Q: Xyloglucan endotransglucosylase/hydrolase from Mesangiospermae presents a site where aromatic rings lie among acidic and other polar groups. How can a minibinder cover those rings while satisfying their polar neighbours?

The target: MALFLFAILVLMAPSSNAYWPPSPGYWPSSKFSSMSFYKGFRNLWGPQHQSLDQNALTIWLDRTSGSGFKSVRPFRSGYFGASIKVQPGYTAGVITAFYLSNNEAHPGFHDEVDIEFLGTTFGKPYTLQTNVYIRGSGDGRIIGREMKFHLWFDPTKDFHHYAILWSPKEIIFLVDDVPIRRYPRKSGATFPLRPMWLYGSIWDASSWATEDGKYKADYKYQPFVAKYSNFKASGCSAYAPRWCHPVSASPYRSGGLTRQQNRAMRWVQRYLMVYNYCQDPKRDHSLTPECWG

The starting binder: DEAKMTVRQRELLDRLEHALSQLEDIENPDDITDEFLDIAEDAINDFERYGFRMSRKQQELLDRAKAVLRIRRRQVRRRNRRR

A: Comparing variants with the running best offers a guide. All structures and binding effects here are predicted rather than measured.

Q: What does the binder variant R15N/F52L do?

A: R15, in helix 1, rests against target W45, and loop residue F52 against target G108. The pair brings a large predicted loss. No reliable pose emerges, and neither mutation can be blamed individually.

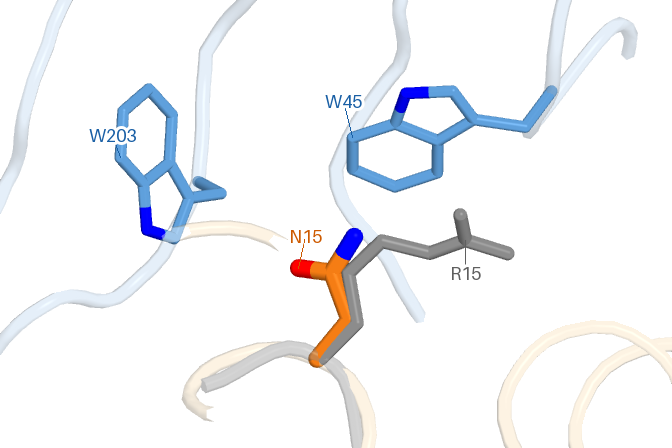
R15N overlaid on the earlier pose, with the old side chain gray, the new one orange, and target W45 and W203 blue. The close-ups each come from a single predicted structure, whose polar contacts are dashed; only those that persist from model to model count as bonds in the text.

Q: And V7H?

A: V7, in helix 1, touches target Y99, D114, E116 and W203, and its backbone hydrogen-bonds to E112. Predicted binding is essentially unchanged, so valine stays. Histidine keeps those contacts and adds hydrogen bonds to E116 and W203, perhaps offset by binder E11 losing its bond to target W45.

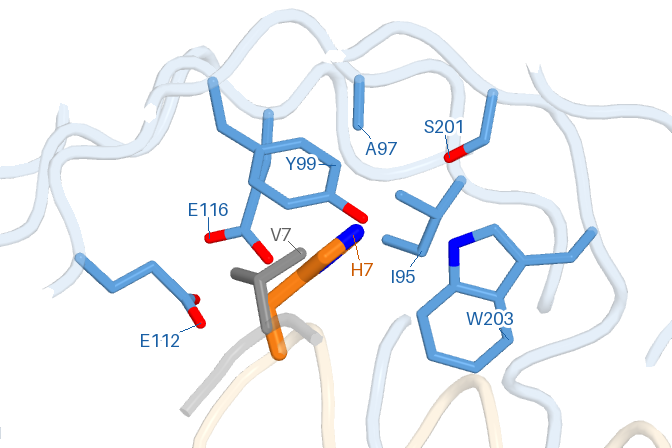
V7H among target Y99, E112, E116 and W203.

Q: What about Q22F?

A: Q22, further along helix 1, lies against target R63. The predicted effect is positive, making this the running best. Phenylalanine reaches both R63 and T64, while binder H18 gains a hydrogen bond to the target's D62 backbone. A nonpolar ring probably covers this loop better than an amide.

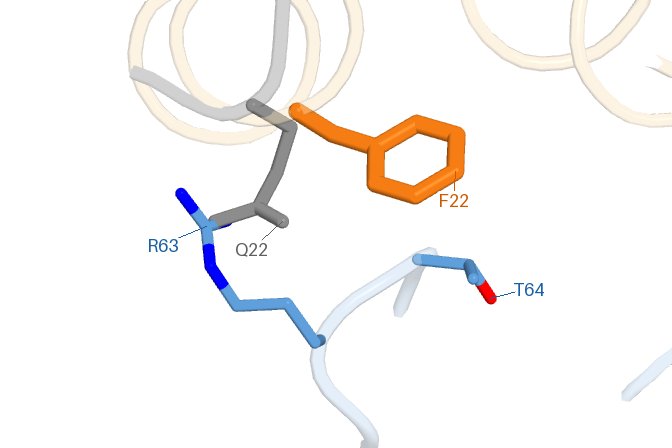
Q22F beside target R63 and T64.

Q: How does Y50K fare?

A: Y50, in helix 2, leans on target E104 and makes a backbone hydrogen bond to N103. The variant scores below the running best. Lysine keeps both contacts and forms a salt bridge with E104, but binder R8 loses its hydrogen bond to N103. The new charge pair may not repay losing that bond and the ring.

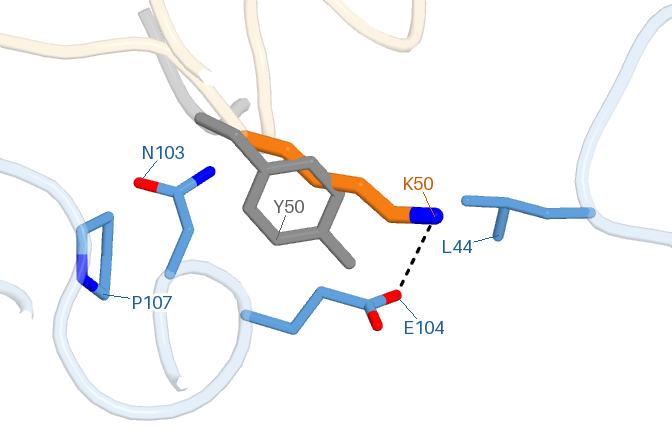
Y50K near target N103 and E104.

Q: What happens with E11D/F22G?

A: E11, in helix 1, hydrogen-bonds to target W45, Y99 and S201 and lies against W45 and W203; F22 covers target R63 and T64. Predicted binding is sharply reduced, with no dependable pose. Either shortened side chain could be responsible.

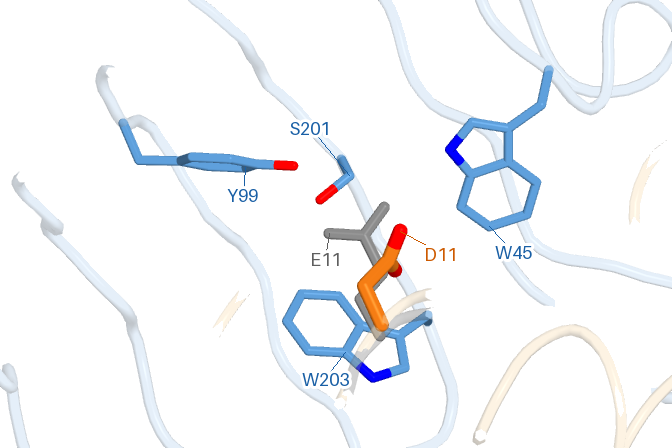
E11D overlaid on the earlier pose, with target W45, Y99, S201 and W203.

Q: And G51I/F52G, in the binder's loop?

A: G51 has no steady target contact, while F52 meets target G108. This is a predicted gain, and both mutations carry forward. I51 and G52 only graze the target loop around G108. Binder R10 replaces V7 against target W203, and binder D14 now meets target D204. The binder may settle differently, but neither mutation can take sole credit.

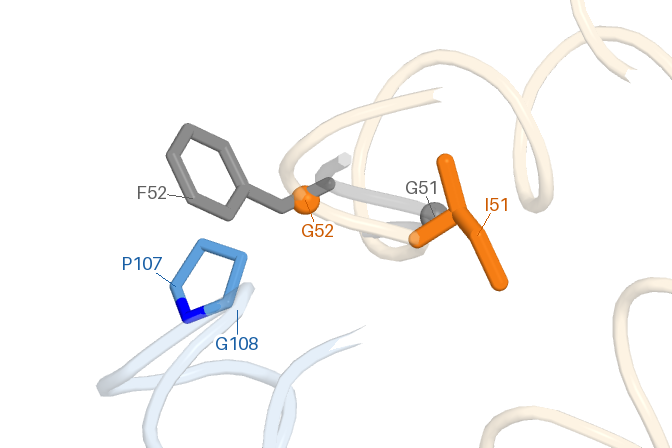
G51I/F52G beside target P107 and G108.

Q: What does H18Y do?

A: H18, in helix 1, hydrogen-bonds to target Y219 and the backbone of D62 and R63, nestling against R63 and Y219. Tyrosine scores far below the running best, and the binder cannot be placed with confidence. The larger ring probably cannot reproduce histidine's bonding geometry.

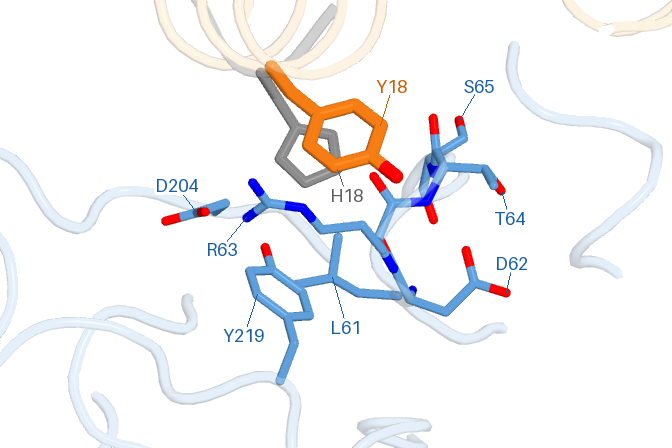
H18Y overlaid on the earlier pose, with target D62, R63 and Y219.

Q: What about E11D alone?

A: Glutamate still bonds to target W45, Y99 and S201. The predicted effect is strongly negative, again without a reliable pose. Aspartate keeps the charge but is one methylene shorter, suggesting that reach matters.

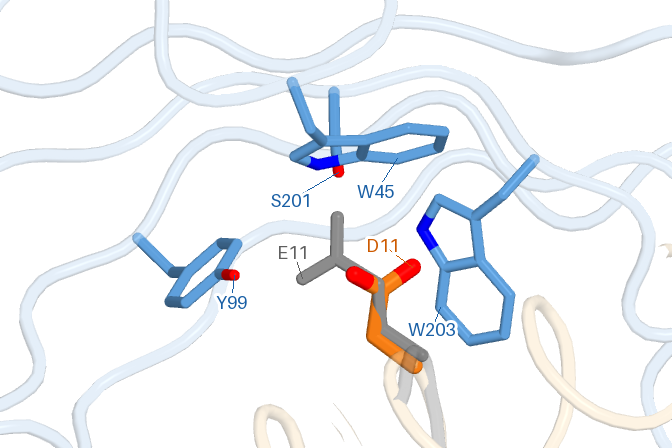
E11D overlaid on the earlier pose, among target W45, Y99, S201 and W203.

Q: And D14N?

A: D14, in helix 1, sits against target W203 and D204. Predicted binding is improved, and asparagine joins the running best. It touches only W203. Binder E2 gains a hydrogen bond to target S207, while binder M5 loses one to target Y133. Removing a negative charge beside D204 plausibly eases repulsion.

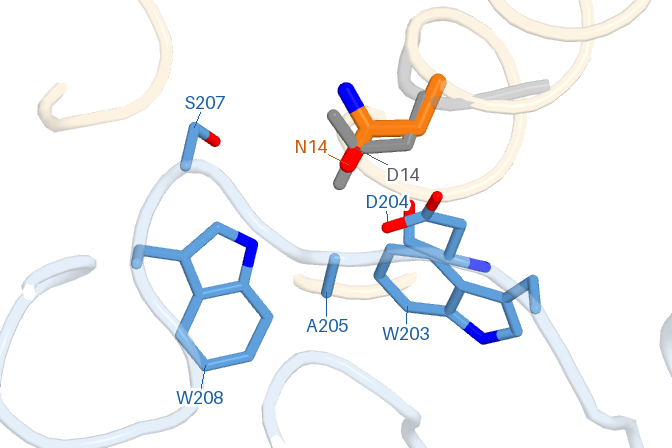
D14N near target W203, D204 and S207.

Q: How does V7H fare in this background?

A: V7 now touches target D114 and E116, retaining its backbone bond to E112. This time there is a large predicted loss. Histidine again bonds to target E116 and W203, but binder E2, H18 and F22 each lose a contact, with target S207, Y219 and R63 respectively. The adjusted interface may accommodate the ring only at a cost elsewhere.

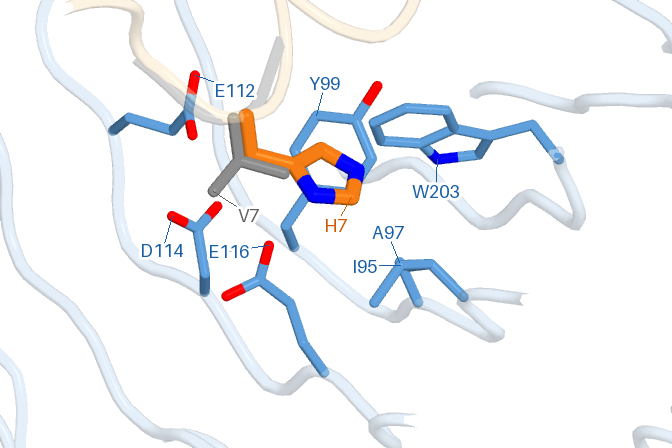
V7H among target Y99, D114, E116 and W203.

Q: What about T6Y?

A: T6, in the loop before helix 1, hydrogen-bonds to target H110 and E112 and touches H110 and Y133. Predicted binding is greatly reduced, and no convincing pose remains. Tyrosine also has a hydroxyl, but probably holds it too far out for those bonds.

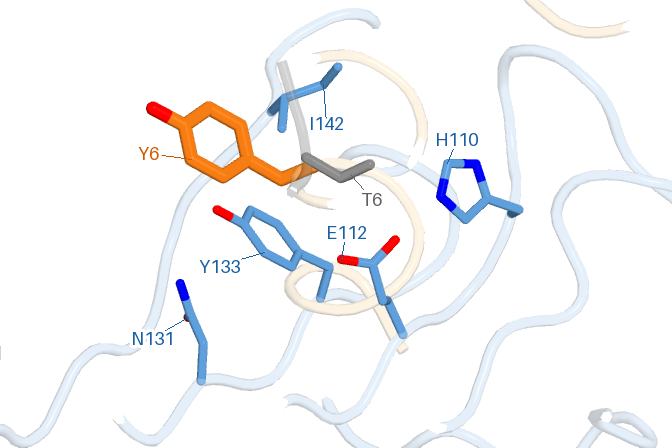
T6Y overlaid on the earlier pose, with target H110, E112 and Y133.

Q: And E35Y?

A: E35, in helix 2, rests on target Q48. The variant scores far below the running best. The binder adopts a different pose, with tyrosine against target L151, F153, D154 and P155, bonding to the L151 and F153 backbone. The ring may favor a competing patch, though the Q48 contact alone hardly explains so large an effect.

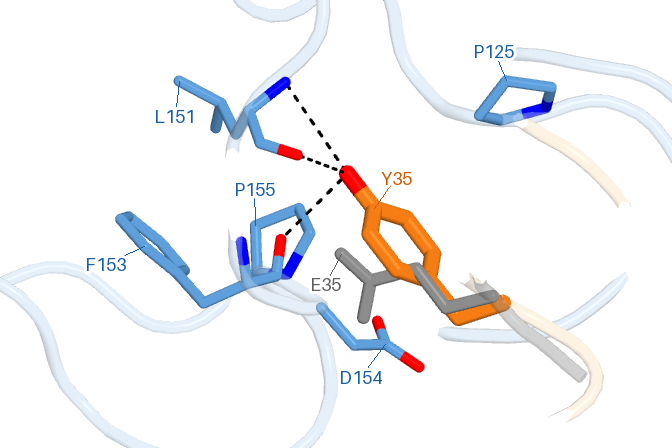
E35Y with the old binder overlaid on the new pose, near target L151, F153, D154 and P155.

Q: What does F22L change?

A: F22 lies across target R63 and T64. Predicted binding is about the same, so phenylalanine stays. Leucine touches only T64, suggesting that nonpolar bulk suffices without an aromatic ring.

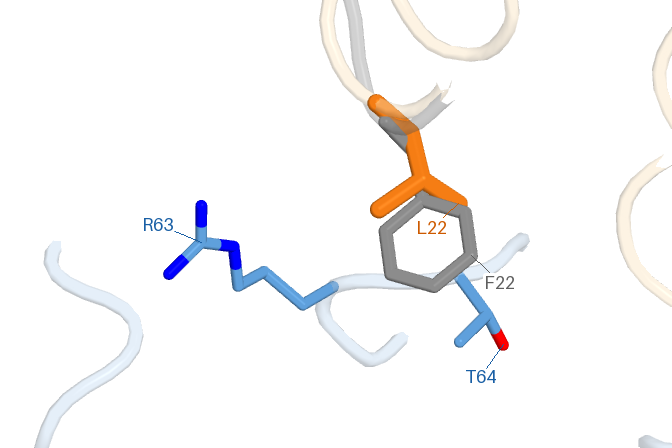
F22L beside target R63 and T64.

Q: And N14G?

A: N14 leans on target W203. Glycine scores above the running best and is kept. It only brushes W203 and D204, while binder S21 gains a backbone hydrogen bond to target R63. With the charge already gone, shedding bulk may let the helix seat better.

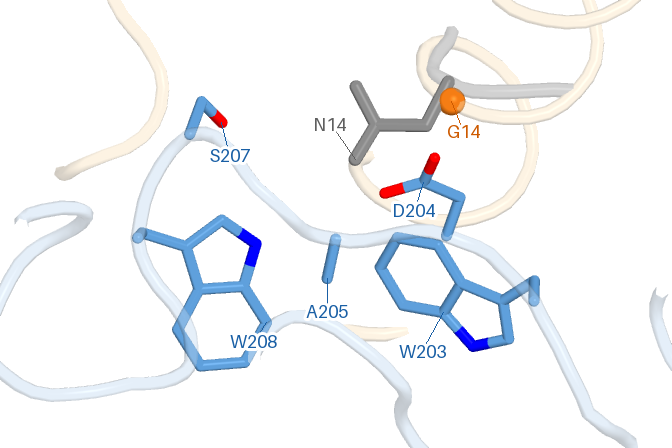
N14G near target W203 and D204.

Q: Which design is best overall?

A: The one carrying D14G/Q22F/G51I/F52G, whose predicted binding is greatly improved over the start: DEAKMTVRQRELLGRLEHALSFLEDIENPDDITDEFLDIAEDAINDFERYIGRMSRKQQELLDRAKAVLRIRRRQVRRRNRRR

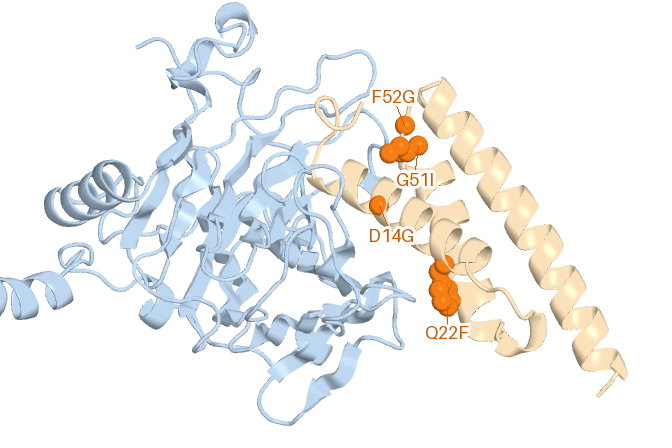
The final complex, with the target pale blue, the binder pale orange and side chains differing from the start as orange spheres.

Q: So what does this target want from a binder?

A: The predictions favor an interface carried by helix 1 and the preceding loop, with precisely sized polar side chains: binder T6 for target H110 and E112, binder E11 for target Y99 and S201, and binder H18 for the target's D62–R63 backbone and Y219. Binder R8, R10 and R15 cover the target's aromatic rings, though their individual contributions are untested.

Elsewhere on the binder, they favor compact valine at 7, a small uncharged residue at 14, phenylalanine or leucine at 22, and I51 together with G52. They argue against shortening E11, placing tyrosine at 6, 18 or 35, replacing Y50 with lysine, or combining R15N with F52L. An added hydrogen bond or salt bridge need not improve predicted binding when other contacts give way.